The target is the tRNA-i(6)A37 modification enzyme MiaB from Cyanophyceae, possibly a single domain of it: MKAAERSPRYFGRFEEVLVEGENPRDPSQVMGRTRGNRLTFFTGNLAELKGKVVKVKVTEVRPFSLTGEAVELCVSR

The starting nanobody, numbered sequentially along its chain, was: QVQLQESGGGLVQAGGSLRLSCAASGRTSSLRGMGWFRQAPGKEREFVATINWNIDFTYYTDSVKGRFTISRDNAKNTVYLQMNSLKPDDTAVYYCAAARKSAVLLYYEKNYAYWGQGTQVTVSS

Co-folded model of the target and the binder:
């Protein structure tokens, strides 16, 4: 994965996201940060994912955050 | 709500090819993706390939990468598994499965709600 870029360049790309918590506005989502420190949300179970690095395909880019879908667990491979 | 029908299994010599099909019917608009699993005699069922059409993403277990290709025909609600360069170790019952839109990480069996009956693939040496 290339180094983190400005927000418009994230759409459709894969990002590694370290899962830190639950989306407080949508409990069906977890939240975490990319290597470029971008706040990222995606559907998932916090109990299963907390502290893991998840590969996420970005489906929506906002000024302060990304939204995507989990495709692979990256940690402990 | 969703029914899956596999076809295309059979006997093939090592090095040969087969194409499996899985036709989905019923409430298919509720699906995020479909995948293939396989179970060899005496082994647990294992993941083979998945296609997530919400995000145009495919994923394969390592042992089939470069040999198998999963694809989808939207017009027919059908997913295919093209299997090339087949090896005796690929011998198994192959199952089609479908995941609801709430499912994530589509290489885990537990995330599939609907299953086909399976089709036998036998690769002779």
């Amino acid at each position: 994965m290339k180094a983190a870029e400005r927000s418009p360049r994230y759409f459709g790309r894969f990002e590694e996201v370290l899962v830190e918590g639950e989306n407080p506005r949508d409990p069906s989502q977890v939240m975490g940060r990319t290597r470029g420190n971008r706040l990222t949300f995606f559907t998932g179970n916090l109990a299963e994912l907390k502290g893991k690095v998840v590969k996420v395909k970005v489906t929506e880019v906002r000024p302060f955050s990304l939204t995507g879908e989990a495709v692979e667990l990256c940690v402990s491979r | 709500q969703v029914q899956l029908q596999e076809s295309g299994g059979g006997l093939v010599q090592a090095g040969g090819s087969l194409r499996l099909s899985c036709a989905a019917s019923g409430r298919t608009s509720s699906l995020r993706g479909m995948g293939w699993f396989r179970q060899a005699p005496g082994k647990e069922r294992e993941f083979v390939a998945t296609i997530n059409w919400n995000i145009d993403f495919t994923y394969y277990t390592d042992s089939v990468k470069g040999r198998f290709t999963i694809s989808r025909d939207n017009a027919k609600n059908t997913v295919y598994l093209q299997m090339n360069s087949l090896k005796p170790d690929d011998t198994a019952v192959y199952y089609c499965a479908a995941a609801r839109k709430s499912a994530v990480l589509l290489y885990y069996e537990k995330n599939y709600a609907y299953w086909g009956q399976g089709t036998q693939v036998t690769v002779s040496s």

All structures and outcomes described here were predicted by computation, and none was measured.

The first candidate carried Trp53Leu/Lys101Arg, in the binder's CDR2 and CDR3, and predicted binding was improved. Neither position held a lasting contact with the target before or after, although the binder's neighboring Asn54 now lay against target Glu69. The effect may have been indirect, through loop shape, but the contacts did not settle this or show which swap mattered. The candidate became the running best.

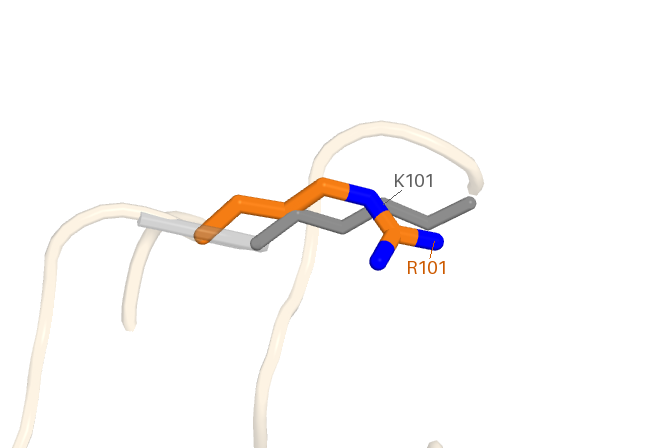
Lys101Arg, with the old side chain in gray and the new one in orange; target residues, blue in these close-ups, are too distant to appear here. In every panel, a dashed line is a polar contact in that particular model; the text counts only contacts that most of the models share.

With Val104Thr/Tyr107Phe, both in CDR3, the modelled interaction became much weaker. Val104 had rested on target Thr43, while Tyr107 had lain against target Glu72 and formed a hydrogen bond to the backbone of Leu73. Threonine made the first site more polar, and phenylalanine removed the hydroxyl from the second. Either could have mattered, and the candidate, which had no reliable binding pose, was dropped.

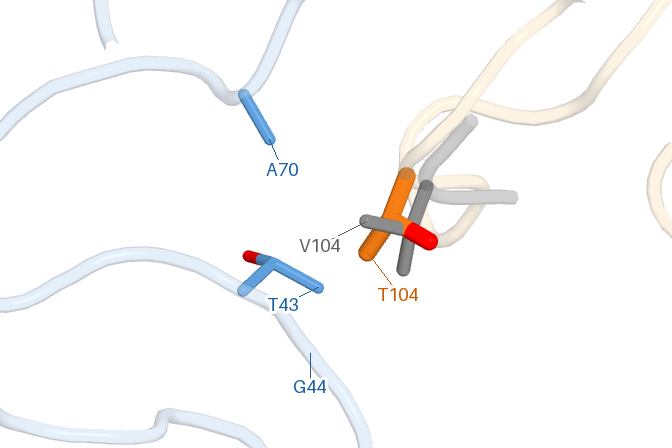
Val104Thr beside target Thr43, Gly44 and Ala70.

Arg32Lys/Tyr107Gly was computed to be strongly unfavorable, and the complex could not be modelled with confidence. The binder's Arg32, in CDR1, had formed a salt bridge with target Glu69. Lysine retains the charge but lacks arginine's broad, flat array of hydrogen-bond donors, while glycine at 107 removes the whole ring that had met target Glu72. The two losses could not be separated.

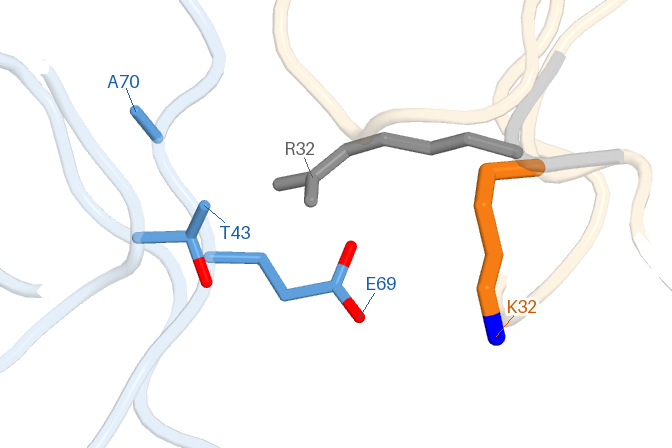
Arg32Lys, overlaid on the earlier design's pose, with target Thr43, Glu69 and Ala70.

The single swap Leu105Tyr in CDR3 sharply reduced predicted binding. Leucine had sat against Glu72 and Leu73, on a strand of the target, and no dependable pose was found with tyrosine. A long, rigid ring with a polar tip probably fitted poorly so close to that strand. The running best kept its leucine.

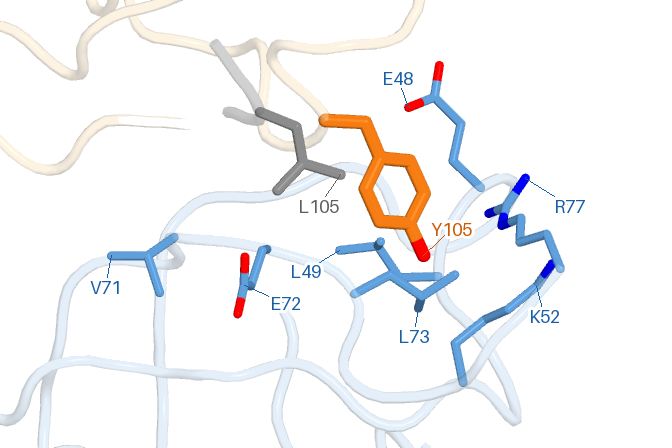
Leu105Tyr among target Glu48, Leu49, Lys52, Val71, Glu72, Leu73 and Arg77.

Next came Arg32Tyr/Ile55Glu, which left the modelled interaction far weaker and the pose unresolved. Tyrosine could not reproduce the salt bridge to target Glu69. Ile55, in CDR2, had leaned on both Lys57 and Glu69 of the target, so a glutamate there might pair with the lysine but would also face a like charge. Together the swaps plausibly made the surroundings of Glu69 too negative.

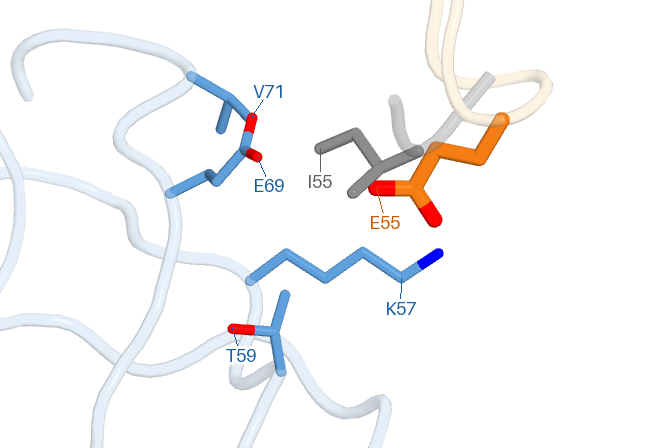
Ile55Glu, superimposed on the earlier design's pose, with target Lys57, Thr59, Glu69 and Val71.

For Val104Asn/Tyr108Asn, predicted binding was reduced. The binder's Asn104 lay against target Gly44, whereas valine had met Thr43. At 108, also in CDR3, tyrosine had only grazed target Leu73, and asparagine made no persistent contact. The pair seemed to trade nonpolar surface for amides that found no hydrogen-bond partners on the target, and it was not kept.

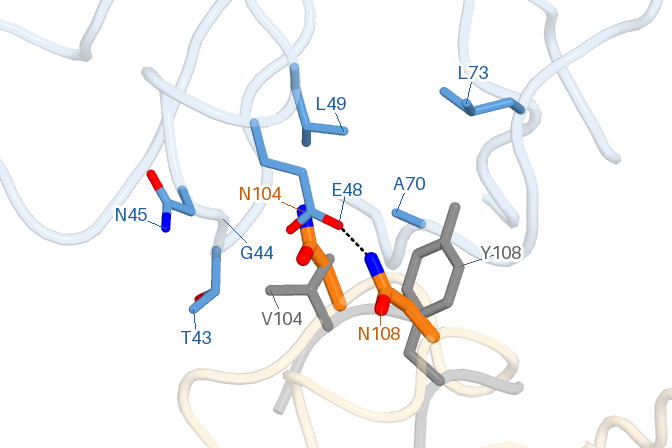
Val104Asn/Tyr108Asn with target Thr43, Gly44, Asn45, Glu48, Leu49, Ala70 and Leu73.

Arg32Ser/Lys110His proved highly unfavorable in the prediction and gave no trustworthy pose. Each original residue had formed a salt bridge, Arg32 with target Glu69 and the CDR3 residue Lys110 with Glu48 in a target helix. Serine is short and neutral, and histidine is mostly uncharged at neutral pH. Both ion pairs were presumably lost, leaving their separate worth unknown.

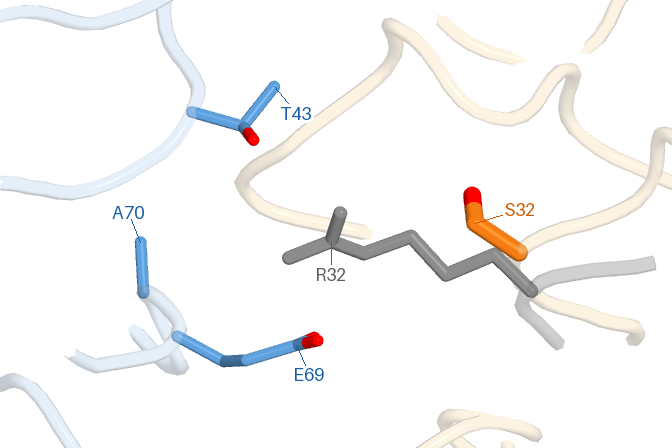
Arg32Ser near target Thr43, Glu69 and Ala70.

With Phe57Tyr/Val104Phe, the modelled interaction grew stronger. In CDR2, the binder's Tyr57 preserved the ring's contacts with target Phe14 and Val71, and it also reached Glu72 and formed a hydrogen bond to it. Phe104 spread across target Thr43, Gly44, Asn45 and Leu49, where valine had reached only Thr43. An added polar contact and wider burial of nonpolar surface were both plausible contributors. Both swaps entered the running best.

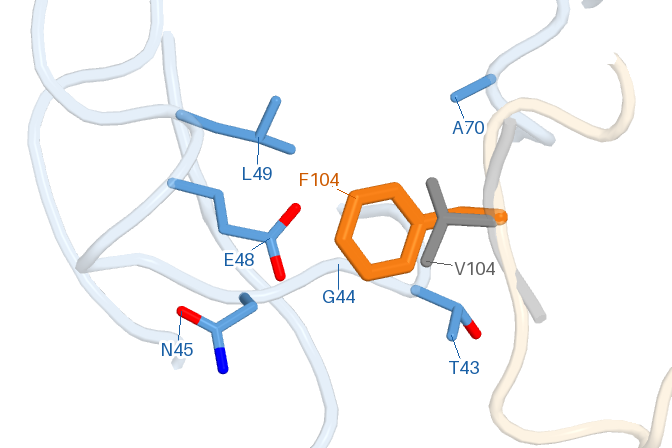
Val104Phe with target Thr43, Gly44, Asn45, Glu48, Leu49 and Ala70.

Phe104Val/Leu105Ala was computed to be unfavorable. Leu105 had spanned the target strand from Ala70 to Leu73, but alanine touched only Leu73. The pose shifted, bringing Val104 against target Leu49, Ala70, Glu72 and Leu73, largely the surface that leucine had covered. The binder's Arg32 gained a hydrogen bond to the backbone of target Thr43, while its Ile55 lost a backbone hydrogen bond to target Lys57 and its Tyr59 no longer rested on Glu72. Two small side chains may have been too little to fill the site, and the running best stood.

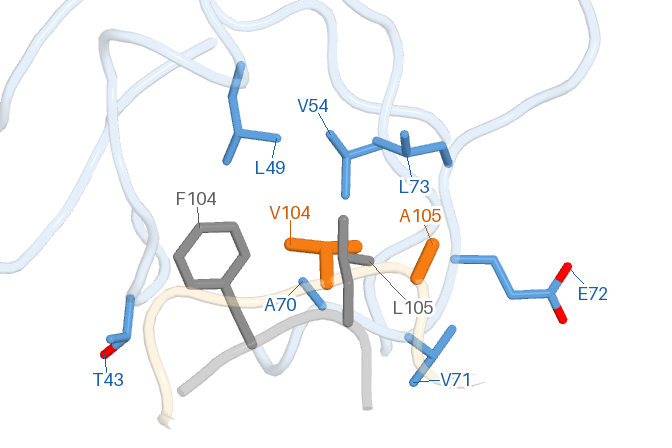
Phe104Val/Leu105Ala with target Thr43, Leu49, Val54 and the strand from Ala70 to Leu73.

Predicted binding also fell with Arg32Met/Phe104Ala. Arginine had supplied a hydrogen bond to target Thr43 as well as the salt bridge to Glu69, whereas methionine, long but uncharged, merely brushed Glu69. Alanine made only glancing contact with target Thr43, Gly44 and Ala70, and the backbone hydrogen bond from binder Ile55 to target Lys57 disappeared. Lost charge pairing and lost packing probably both played a part.

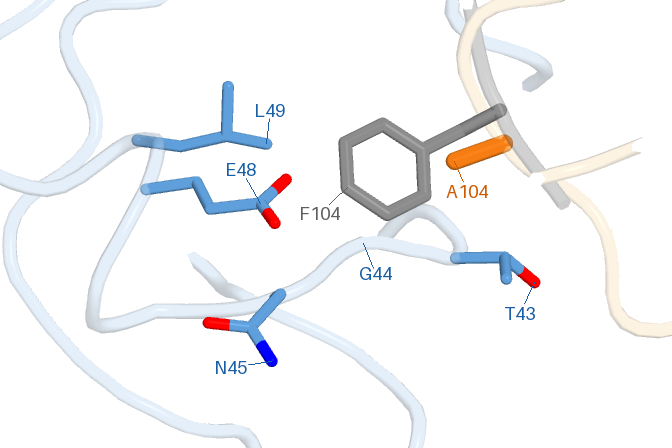
Phe104Ala beside target Thr43, Gly44, Asn45, Glu48 and Leu49.

Tyr57Asn, made alone, weakened the modelled interaction greatly and left no credible pose. The binder's tyrosine had covered target Phe14 and Val71 while hydrogen-bonding to Glu72. Asparagine can also donate a hydrogen bond, but it is shorter and has no ring. Since phenylalanine had served here earlier, the aromatic surface was the likelier requirement.

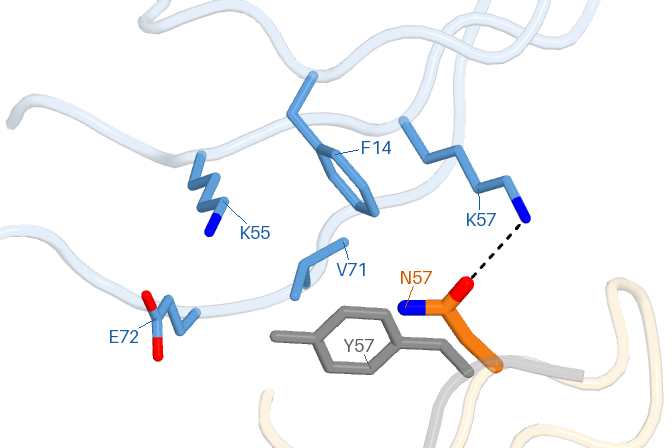
Tyr57Asn with target Phe14, Lys55, Lys57, Val71 and Glu72.

The candidate bearing Tyr107Arg/Tyr108Ser showed a large drop in predicted binding. Arginine might seem a natural partner for target Glu72, yet it hardly met that residue and did not keep tyrosine's hydrogen bond to the Leu73 backbone. Ser108 had no stable contact. Elsewhere, the binder's Tyr59 moved from target Glu72 to Val71, its Phe104 left Thr43, and its Ile55 lost the backbone bond to Lys57. New hydrogen bonds from binder Arg32 and Tyr59 to the backbone of target Ala70 and Val71 evidently did not compensate.

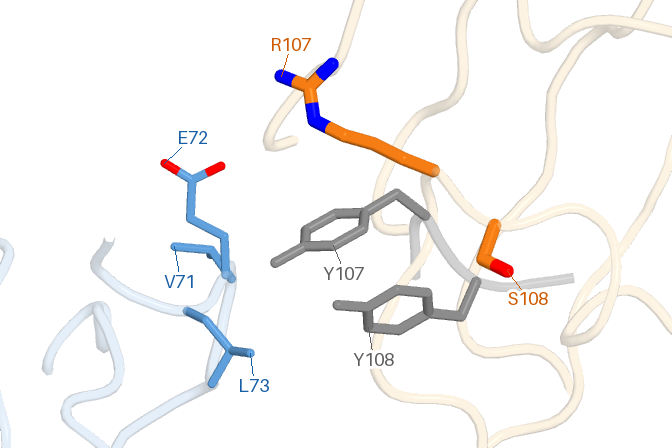
Tyr107Arg/Tyr108Ser next to target Val71, Glu72 and Leu73.

Ile55His/Phe104Gln was computed to be very unfavorable, with no convincing placement on the target. Ile55 had fitted against target Lys57 and Glu69, and Phe104 had covered the stretch from Thr43 to Asn45 along with Leu49. Both replacements were more polar and would cost more to strip of water, a possible reason for the result, though neither was tested alone.

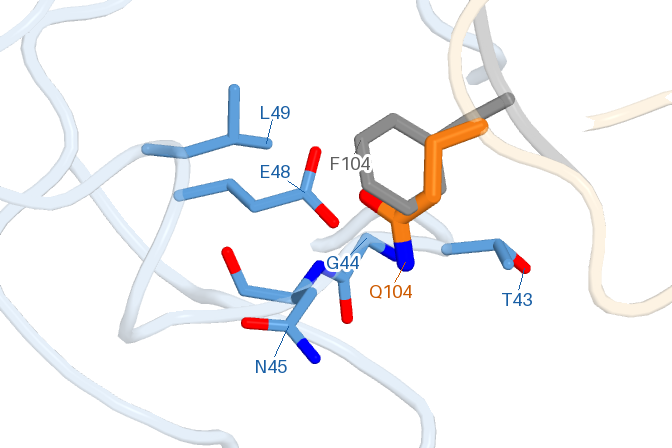
Phe104Gln, placed on the earlier design's pose, with target Thr43, Gly44, Asn45, Glu48 and Leu49.

Leu105Pro improved predicted binding. Proline touched only target Leu73, where leucine had run from Ala70 to Leu73, but its neighbors rearranged. The binder's Phe104 left target Thr43 and settled against Leu49, Val54 and the whole Ala70 to Leu73 stretch. Its Arg32 gained a hydrogen bond to the Thr43 backbone and its Asn52 packed against Glu69, although its Ile55 lost the backbone bond to Lys57.

A similar rearrangement had accompanied Phe104Val/Leu105Ala, but here a large ring was available to occupy the vacated surface. Proline may also have helped by stiffening the loop. This candidate became the running best.

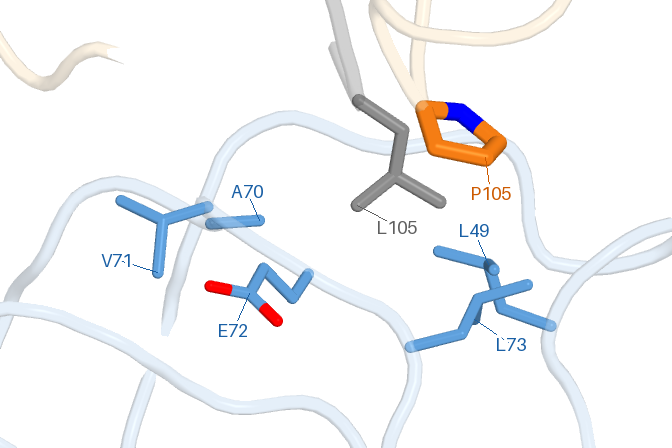
Leu105Pro with target Leu49, Ala70, Val71, Glu72 and Leu73.

After Tyr57Ala, the modelled interaction was much weaker. The binder's alanine kept none of the tyrosine's contacts with target Phe14, Val71 and Glu72. Nearby, binder Tyr59 slid from Glu72 onto Val71 and hydrogen-bonded to its backbone, apparently a poor substitute. Like the asparagine swap, this isolated change pointed to a need for a ring at position 57.

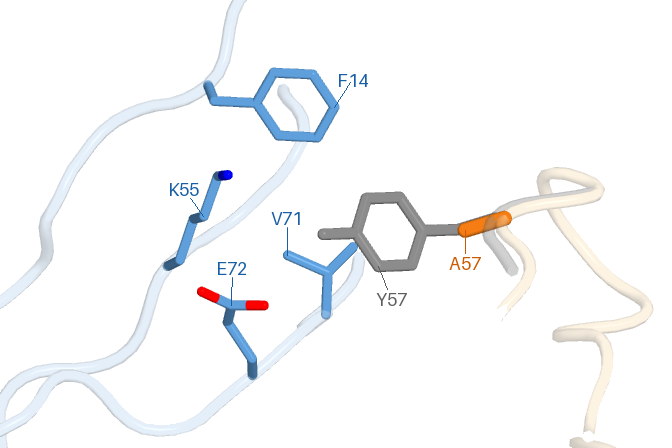
Tyr57Ala with target Phe14, Lys55, Val71 and Glu72.

Phe104Met/Pro105Phe reduced predicted binding by a wide margin. The binder's Phe105 took over most of the surface that Phe104 had held, meeting target Leu49, Val54 and Val71 to Leu73, while Met104 reached only Gly44. Binder Arg32 lost its contacts with target Thr43, and binder Asn52 no longer packed against Glu69. Covering the patch was apparently not enough: which loop position supplied the ring may have affected how the rest of the binder sat.

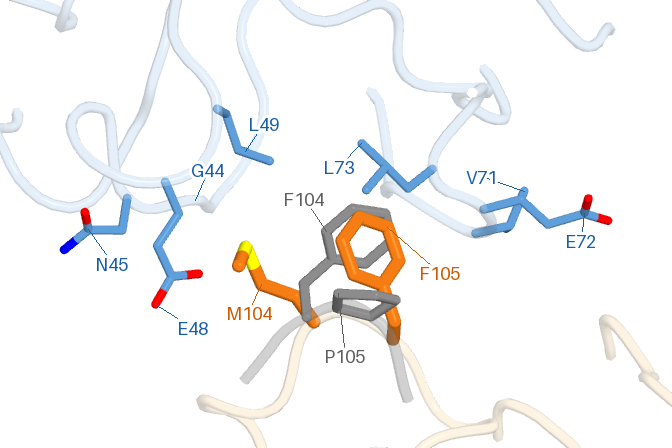
Phe104Met/Pro105Phe with target Gly44, Asn45, Glu48, Leu49, Val71, Glu72 and Leu73.

The best design overall was the Leu105Pro candidate, which combined Trp53Leu/Phe57Tyr/Lys101Arg/Val104Phe/Leu105Pro. Its predicted binding was much improved over the start, and its interface was modelled with confidence.

Its sequence was: QVQLQESGGGLVQAGGSLRLSCAASGRTSSLRGMGWFRQAPGKEREFVATINLNIDYTYYTDSVKGRFTISRDNAKNTVYLQMNSLKPDDTAVYYCAAARRSAFPLYYEKNYAYWGQGTQVTVSS

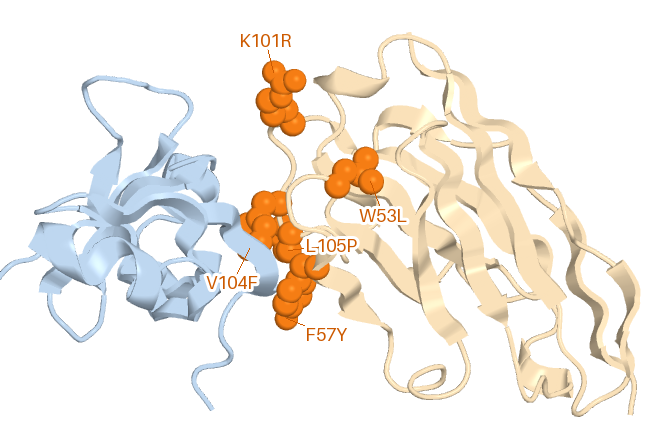
The final complex, with the target in pale blue, the binder in pale orange and the side chains that differ from the start as orange spheres.

For this target, the predictions favored a binder that followed the strand from Glu69 to Leu73 and covered the nonpolar surfaces beside it. One surface, formed by target Phe14 and Val71, called for an aromatic residue at binder position 57, with tyrosine adding a hydrogen bond to Glu72. The other, around target Leu49, Val54 and Leu73, was best served by Phe104 followed by a compact Pro105.

Target Glu69 was met by a salt bridge from binder Arg32, hydrogen bonds from Asn52 and Asn54, and packing from Ile55. Binder Tyr59 and Tyr107 both lay against target Glu72, with Tyr107 also bonding to the Leu73 backbone. The early salt bridge from binder Lys110 to target Glu48 was not part of the final interface.

The clearest things to avoid in the predictions, shown by single swaps, were a small side chain at binder position 57 and tyrosine at 105. Candidates also fared worse whenever they replaced Arg32, Ile55 or Tyr107, or put a polar residue at 104. Those changes always came in pairs, so they argue for caution without fixing the cost of any one swap.